User: The target is a bacterial HicA-family addiction module toxin: MSERLPALTPQKVIRALLRAGFFIHHVSGSHHILKHPDNPKARVTIAYHTRDLKRGTLSKIIEQSCMSIDEFLNLL
The starting antibody Fv is: VH: EVQLVQSGAEVKKPGASVKVSCKASGYTITDNDVHWVRQAPGQGLEWIGGIYPAFDYTIYRRKFQGRVTMTADTSTSTVYMELSSLRSEDTAVYYCARKEPGGRLYWGQGTLVTVSS VL: DVQVTQSPSSLSASVGDRVTITCRSSQSVEYEPGKNLLSWYLHKPGKAPQLLIYEGSNRESGVPDRFSGSGSGTDFTLTISSLQPEDFATYYCMQEYNGLLTFGQGTKVEIK
Where do they meet?

Reply: Numbering each chain sequentially, heavy-chain Phe55 sits between a target helix and strand, among Ile14, Leu18 and Ile24. The light-chain loops meet target Phe23, His25 and His26. All structures and outcomes here are computed rather than measured, and real binding may differ.

User: Tell me what heavy-chain Tyr52 to Val with light-chain Asn98 to Tyr does to affinity.

Reply: It lowers predicted affinity sharply. Tyr52 originally rests against target Ile24, and Asn98 hydrogen-bonds to target His25. The variant has no reliable placement, so the cause is unclear. The start remains our reference, the best design so far.

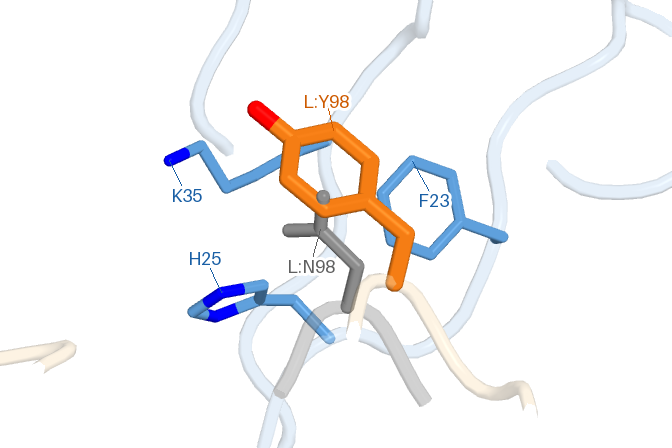
Light-chain Asn98 to Tyr, old side chain gray and new orange, with target Phe23, His25 and Lys35 in blue. Each close-up shows one of several predicted models, with close polar atoms joined by dashes; some don't hold up in repeat predictions, and the text doesn't count them.

User: With heavy-chain Tyr52 to Ser and light-chain Glu32 to Asp, Glu96 to Tyr and Asn98 to Tyr, is the complex more or less stable?

Reply: Much less stable, as modelled, with no dependable pose. Both designs so far remove the heavy-chain 52 ring and add one at light-chain 98; either could be responsible.

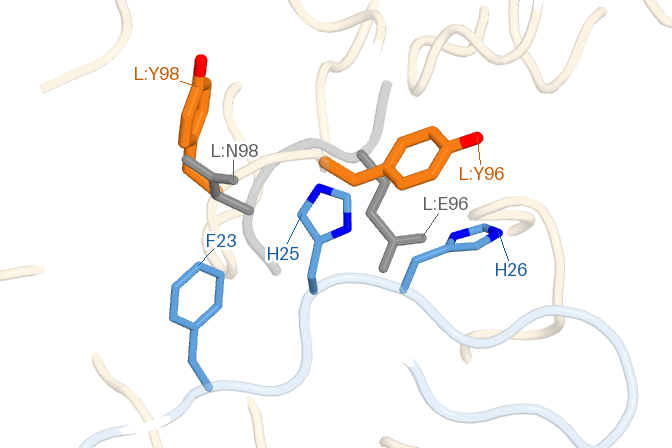
Light-chain Asn98 to Tyr and Glu96 to Tyr near target Phe23, His25 and His26.

User: What's the verdict on light-chain Asn98 to Asp?

Reply: Favorable: stronger predicted binding. Like Asn, Asp contacts target Phe23 and His25, but its negative charge adds a salt bridge to target Lys35, plausibly explaining the gain. This becomes the reference.

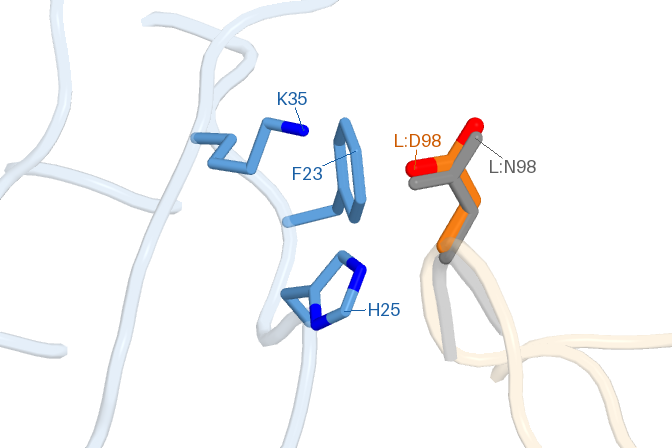
Light-chain Asn98 to Asp beside target Phe23, His25 and Lys35.

User: What is expected from light-chain Glu32 to Asp and Asp98 to Glu?

Reply: Probably diminished binding. Light-chain 32 still only grazes target Arg43, while Glu98 loses the bonds to target His25 and Lys35. With charge preserved, the extra length may be the problem.

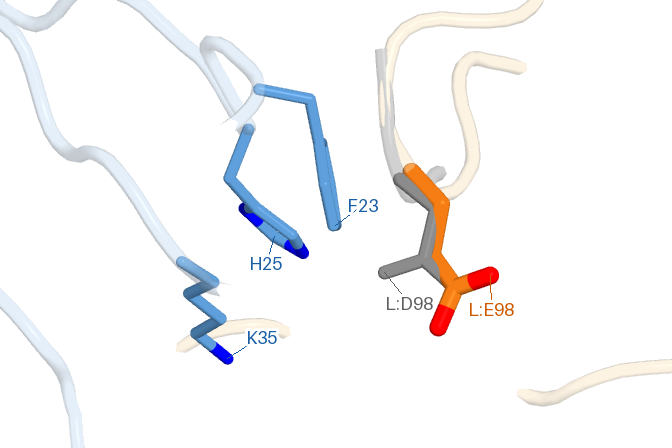
Light-chain Asp98 to Glu beside target Phe23, His25 and Lys35.

User: Does heavy-chain Lys99 to Leu with light-chain Val29 to Ile, Glu96 to Thr and Leu101 to Ala make a weaker or stronger partner?

Reply: Far weaker, the prediction suggests, and its position is uncertain. Of the replaced residues, only Glu96 steadily touches the target, at His26. The others might support loop shape, but contacts cannot settle this.

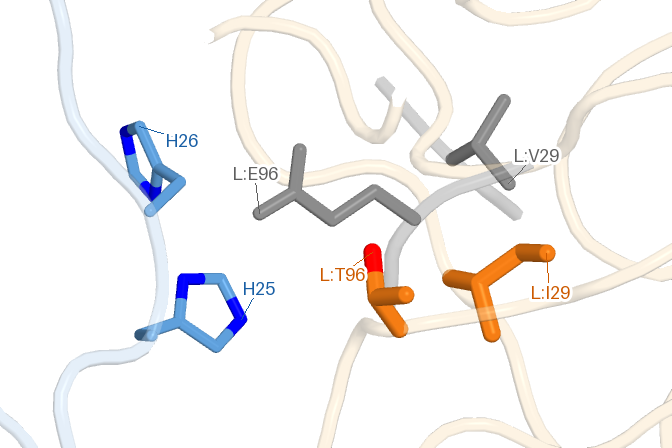
Light-chain Glu96 to Thr and Val29 to Ile with target His25 and His26.

User: Would light-chain Asp98 to Phe be worth keeping?

Reply: No, predicted binding falls steeply, and no convincing pose emerges. Phe cannot replace the salt bridge to target Lys35, and its ring may be too bulky here.

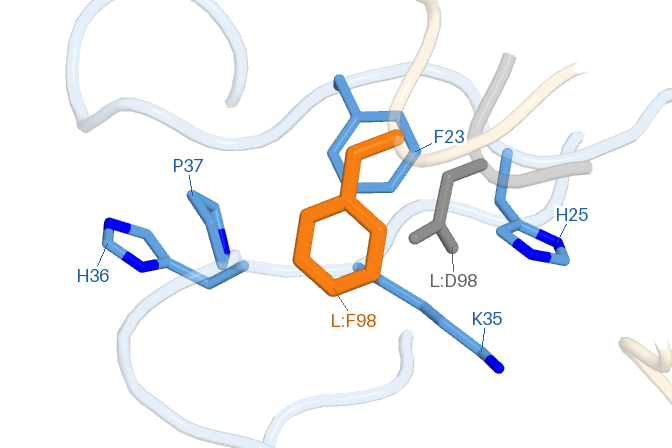
Light-chain Asp98 to Phe near target Phe23, Lys35 and Pro37.

User: Tell me how heavy-chain Pro101 to Asn with light-chain Asp98 to Ile affects affinity.

Reply: It lowers modelled affinity. The binder shifts, Asn101 loses proline's packing against target Ser28 and Gly29, and nonpolar Ile98 gives up the bonds to target His25 and Lys35.

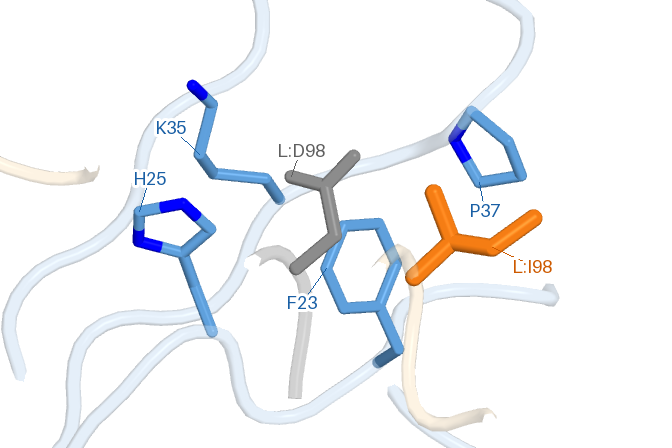
Light-chain Asp98 to Ile near target Phe23, His25, Lys35 and Pro37.

User: Is the complex more or less stable with heavy-chain Ile29 to Val and Gly103 to Glu, plus light-chain Glu32 to Asp and Glu96 to Thr?

Reply: More stable, by prediction. Glu103 lies against target His26 and hydrogen-bonds to the target Val27 backbone, as heavy-chain Gly102 now does too. Asp32 forms a salt bridge with target Arg43, and light-chain Tyr97 engages target His25.

These gains apparently outweigh the losses: Thr96 gives up packing against target His26, and light-chain Asp98 now merely brushes target Phe23. Heavy-chain Val29 makes no lasting contact. No substitution earns sole credit, and all four enter the reference.

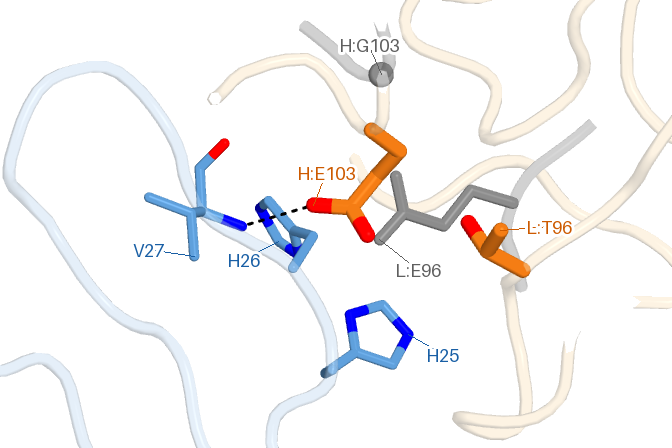
Heavy-chain Gly103 to Glu and light-chain Glu96 to Thr along target His25, His26 and Val27.

User: What's the verdict on reverting heavy-chain Val29 to Ile and Glu103 to Gly, and light-chain Asp32 to Glu and Asp98 to Asn?

Reply: Unfavorable: much weaker computed binding. The backbone bonds to target Val27 and the bridge to target Arg43 disappear, which suggests that these contacts matter.

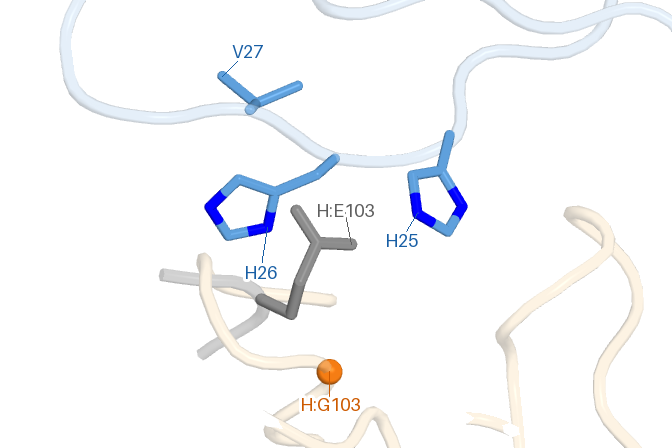
Heavy-chain Glu103 to Gly beside target His25, His26 and Val27.

User: What is expected from heavy-chain Tyr52 to Met with light-chain Tyr31 to Arg, Tyr97 to Phe and Asp98 to Ile?

Reply: Probably greatly diminished binding. In a shifted pose, Met52 trades target Ile24 for Leu18, Arg31 leaves target His25 and His26 for Phe23, and Phe97 loses target His25. New packing by Ile98 against target Phe23 and Pro37 apparently cannot compensate.

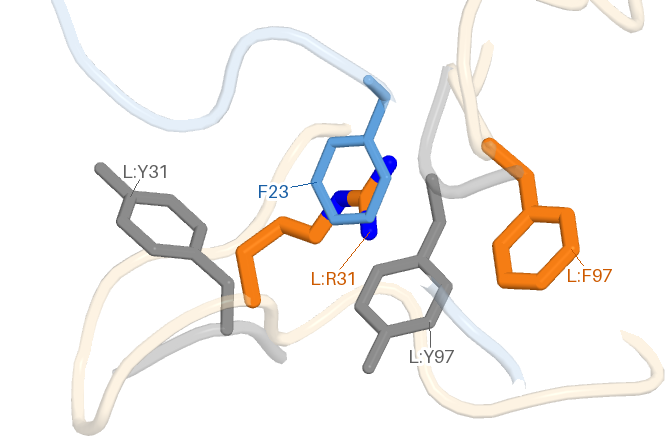
Light-chain Tyr31 to Arg and Tyr97 to Phe near target Phe23, with the old binder overlaid on the new pose.

User: Does heavy-chain Tyr57 to Phe with Glu103 to Gly make a weaker or stronger partner?

Reply: Far weaker, as predicted. Phe57 keeps target Leu18 and adds Arg19, but the heavy-chain loop carrying Gly103 loses its hold on target His26, Val27 and Gly29. That echoes the earlier reversion and points toward Gly103, without isolating it.

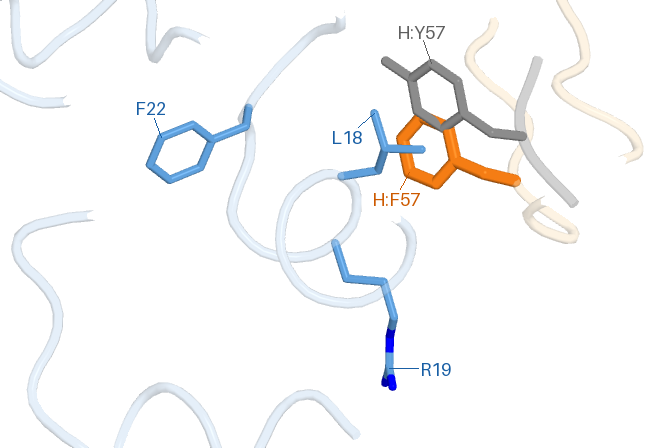
Heavy-chain Tyr57 to Phe beside target Leu18, Arg19 and Phe22.

User: Would heavy-chain Phe55 to Trp with Gly102 to Ser be worth adopting?

Reply: No, expected binding declines greatly. Trp55 keeps the pocket contacts except target Tyr48, and Ser102 retains the backbone bond to target Val27. So small a contact change doesn't explain the drop.

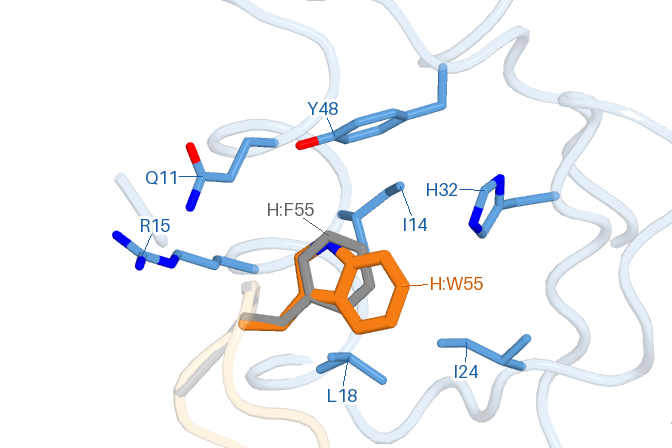
Heavy-chain Phe55 to Trp among target Ile14, Leu18, Ile24 and Tyr48.

User: Tell me what heavy-chain Tyr52 to Met with light-chain Tyr31 to Asn does to affinity.

Reply: It lowers predicted affinity. Met52 again leaves target Ile24 for Leu18, and the smaller Asn31 reaches target His25 but not His26. New hydrogen bonds to the target helix seem insufficient to replace the aromatic packing.

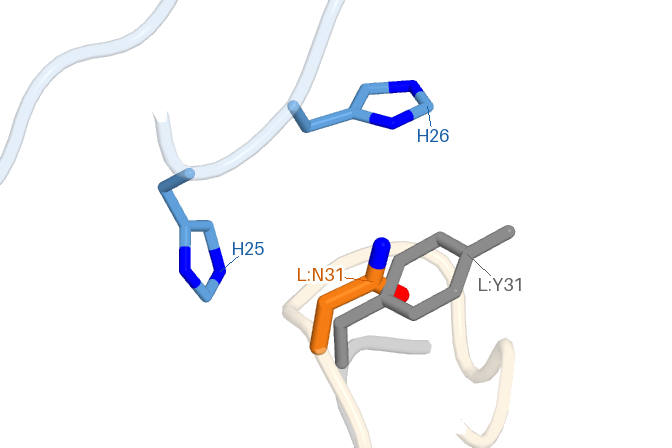
Light-chain Tyr31 to Asn near target His25 and His26, with the old binder overlaid on the new pose.

User: With heavy-chain Phe55 to Leu and Gly102 to Ile, plus light-chain Tyr31 to Val and Asp98 to Gly, is the complex more or less stable?

Reply: Far less stable in the model. Leu55 no longer reaches target Leu18, Ile24, His32 or Tyr48, Ile102 loses target Val27, and Val31 loses target His25. Gly98 gains a backbone bond to that histidine, but the bridge to target Arg43 disappears.

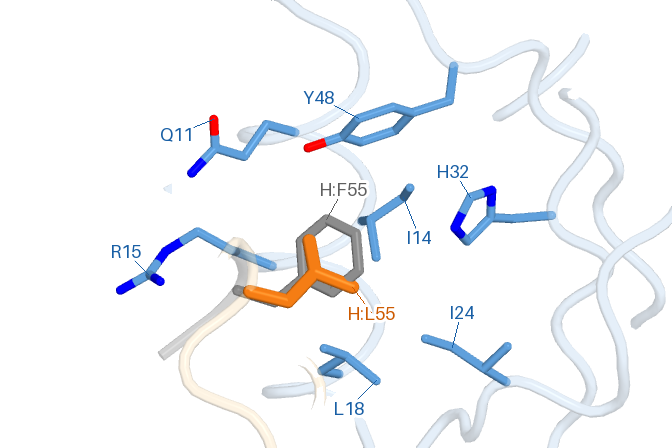
Heavy-chain Phe55 to Leu among target Ile14, Leu18, Ile24 and Tyr48.

User: What's the verdict on heavy-chain Phe55 to Arg with light-chain Tyr31 to Lys?

Reply: Unfavorable: far weaker predicted binding, without a trustworthy pose. Flexible positive side chains replace two packing rings, and Arg probably suits the largely hydrophobic pocket beside target Arg15 poorly.

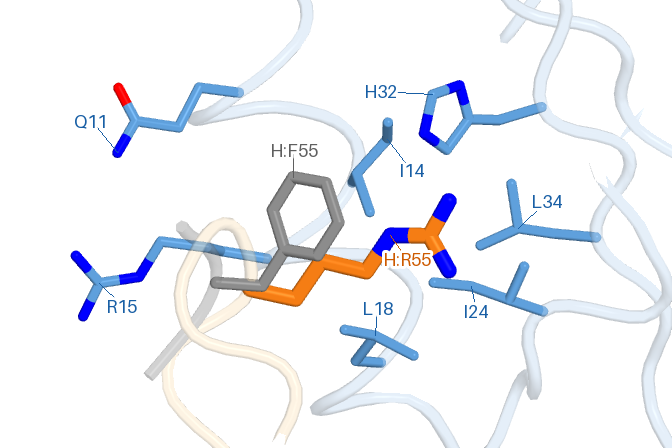
Heavy-chain Phe55 to Arg, overlaid on the earlier pose, among target Ile14, Arg15, Leu18 and Ile24.

User: What is expected from heavy-chain Tyr52 to Trp with light-chain Val29 to Ile?

Reply: Probably improved binding. Trp52 keeps the contact with target Ile24, perhaps covering it better with its broader ring. Light-chain 29 has no steady target contact either way, so the contacts don't reveal which substitution helps. Both join the reference.

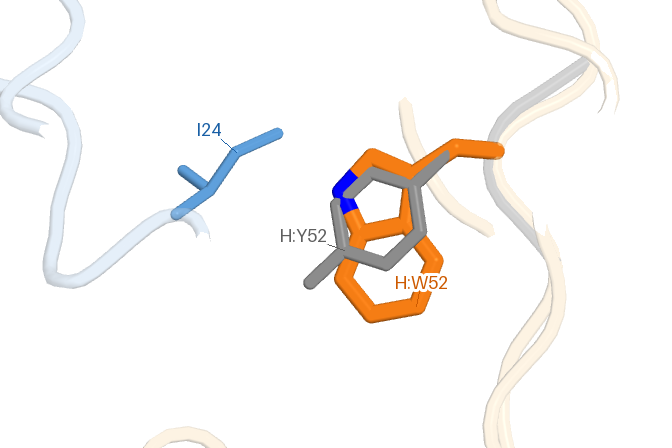
Heavy-chain Tyr52 to Trp beside target Ile24.

User: Does heavy-chain Gly102 to Tyr with light-chain Tyr31 to Gln, Asp32 to Gln and Thr96 to Ser make a weaker or stronger partner?

Reply: Much weaker, by prediction, with no clear placement. It removes the ring against target His25 and His26 and the charge facing target Arg43, while Tyr102 may crowd target Val27.

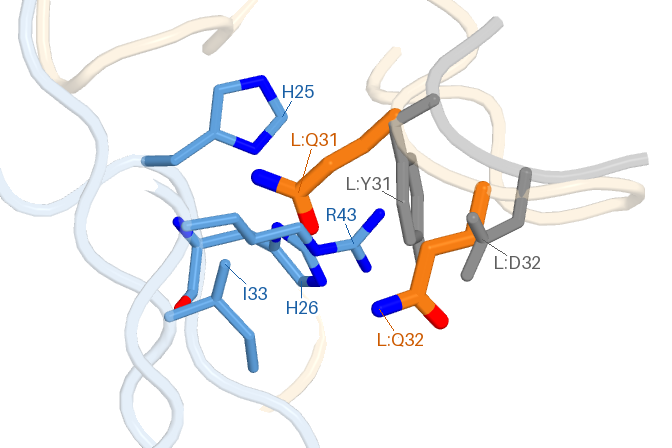
Light-chain Tyr31 to Gln and Asp32 to Gln, overlaid on the earlier pose, near target His25, His26 and Arg43.

User: Which design is best overall?

Reply: The current reference, predicted to bind far better than the start, with a confidently modelled interface. It carries heavy-chain Ile29 to Val, Tyr52 to Trp and Gly103 to Glu, and light-chain Val29 to Ile, Glu32 to Asp, Glu96 to Thr and Asn98 to Asp.

Its sequence is: VH: EVQLVQSGAEVKKPGASVKVSCKASGYTVTDNDVHWVRQAPGQGLEWIGGIWPAFDYTIYRRKFQGRVTMTADTSTSTVYMELSSLRSEDTAVYYCARKEPGERLYWGQGTLVTVSS VL: DVQVTQSPSSLSASVGDRVTITCRSSQSIEYDPGKNLLSWYLHKPGKAPQLLIYEGSNRESGVPDRFSGSGSGTDFTLTISSLQPEDFATYYCMQTYDGLLTFGQGTKVEIK

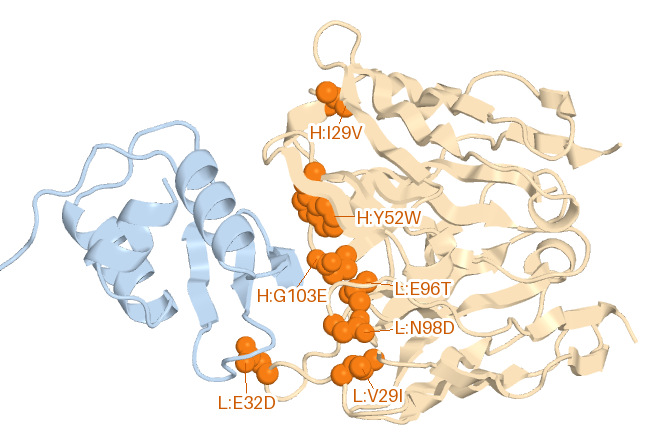
The final complex, target pale blue and binder pale orange, with side chains that differ from the start as orange spheres.

User: What does this target want from a binder?

Reply: The predictions favor aromatic rings on its hydrophobic patch: heavy-chain Phe55 in the pocket, Trp52 against target Ile24 and Tyr57 against target Leu18. Along the target's His25 to Val27 strand, they favor backbone hydrogen bonds and packing, supplied by heavy-chain Gly102 and Glu103 and light-chain Tyr31, Leu37 and Tyr97.

Short acidic side chains appear to suit the nearby positive charges. Light-chain Asp32 pairs with target Arg43, and Asp98 helps when introduced, although its bridge to target Lys35 does not persist.

The predictions disfavor bulk at light-chain 98. They also argue against removing the rings at heavy-chain 52 or light-chain 31, or replacing heavy-chain Phe55, Gly102 or Glu103, though that evidence comes from combined substitutions.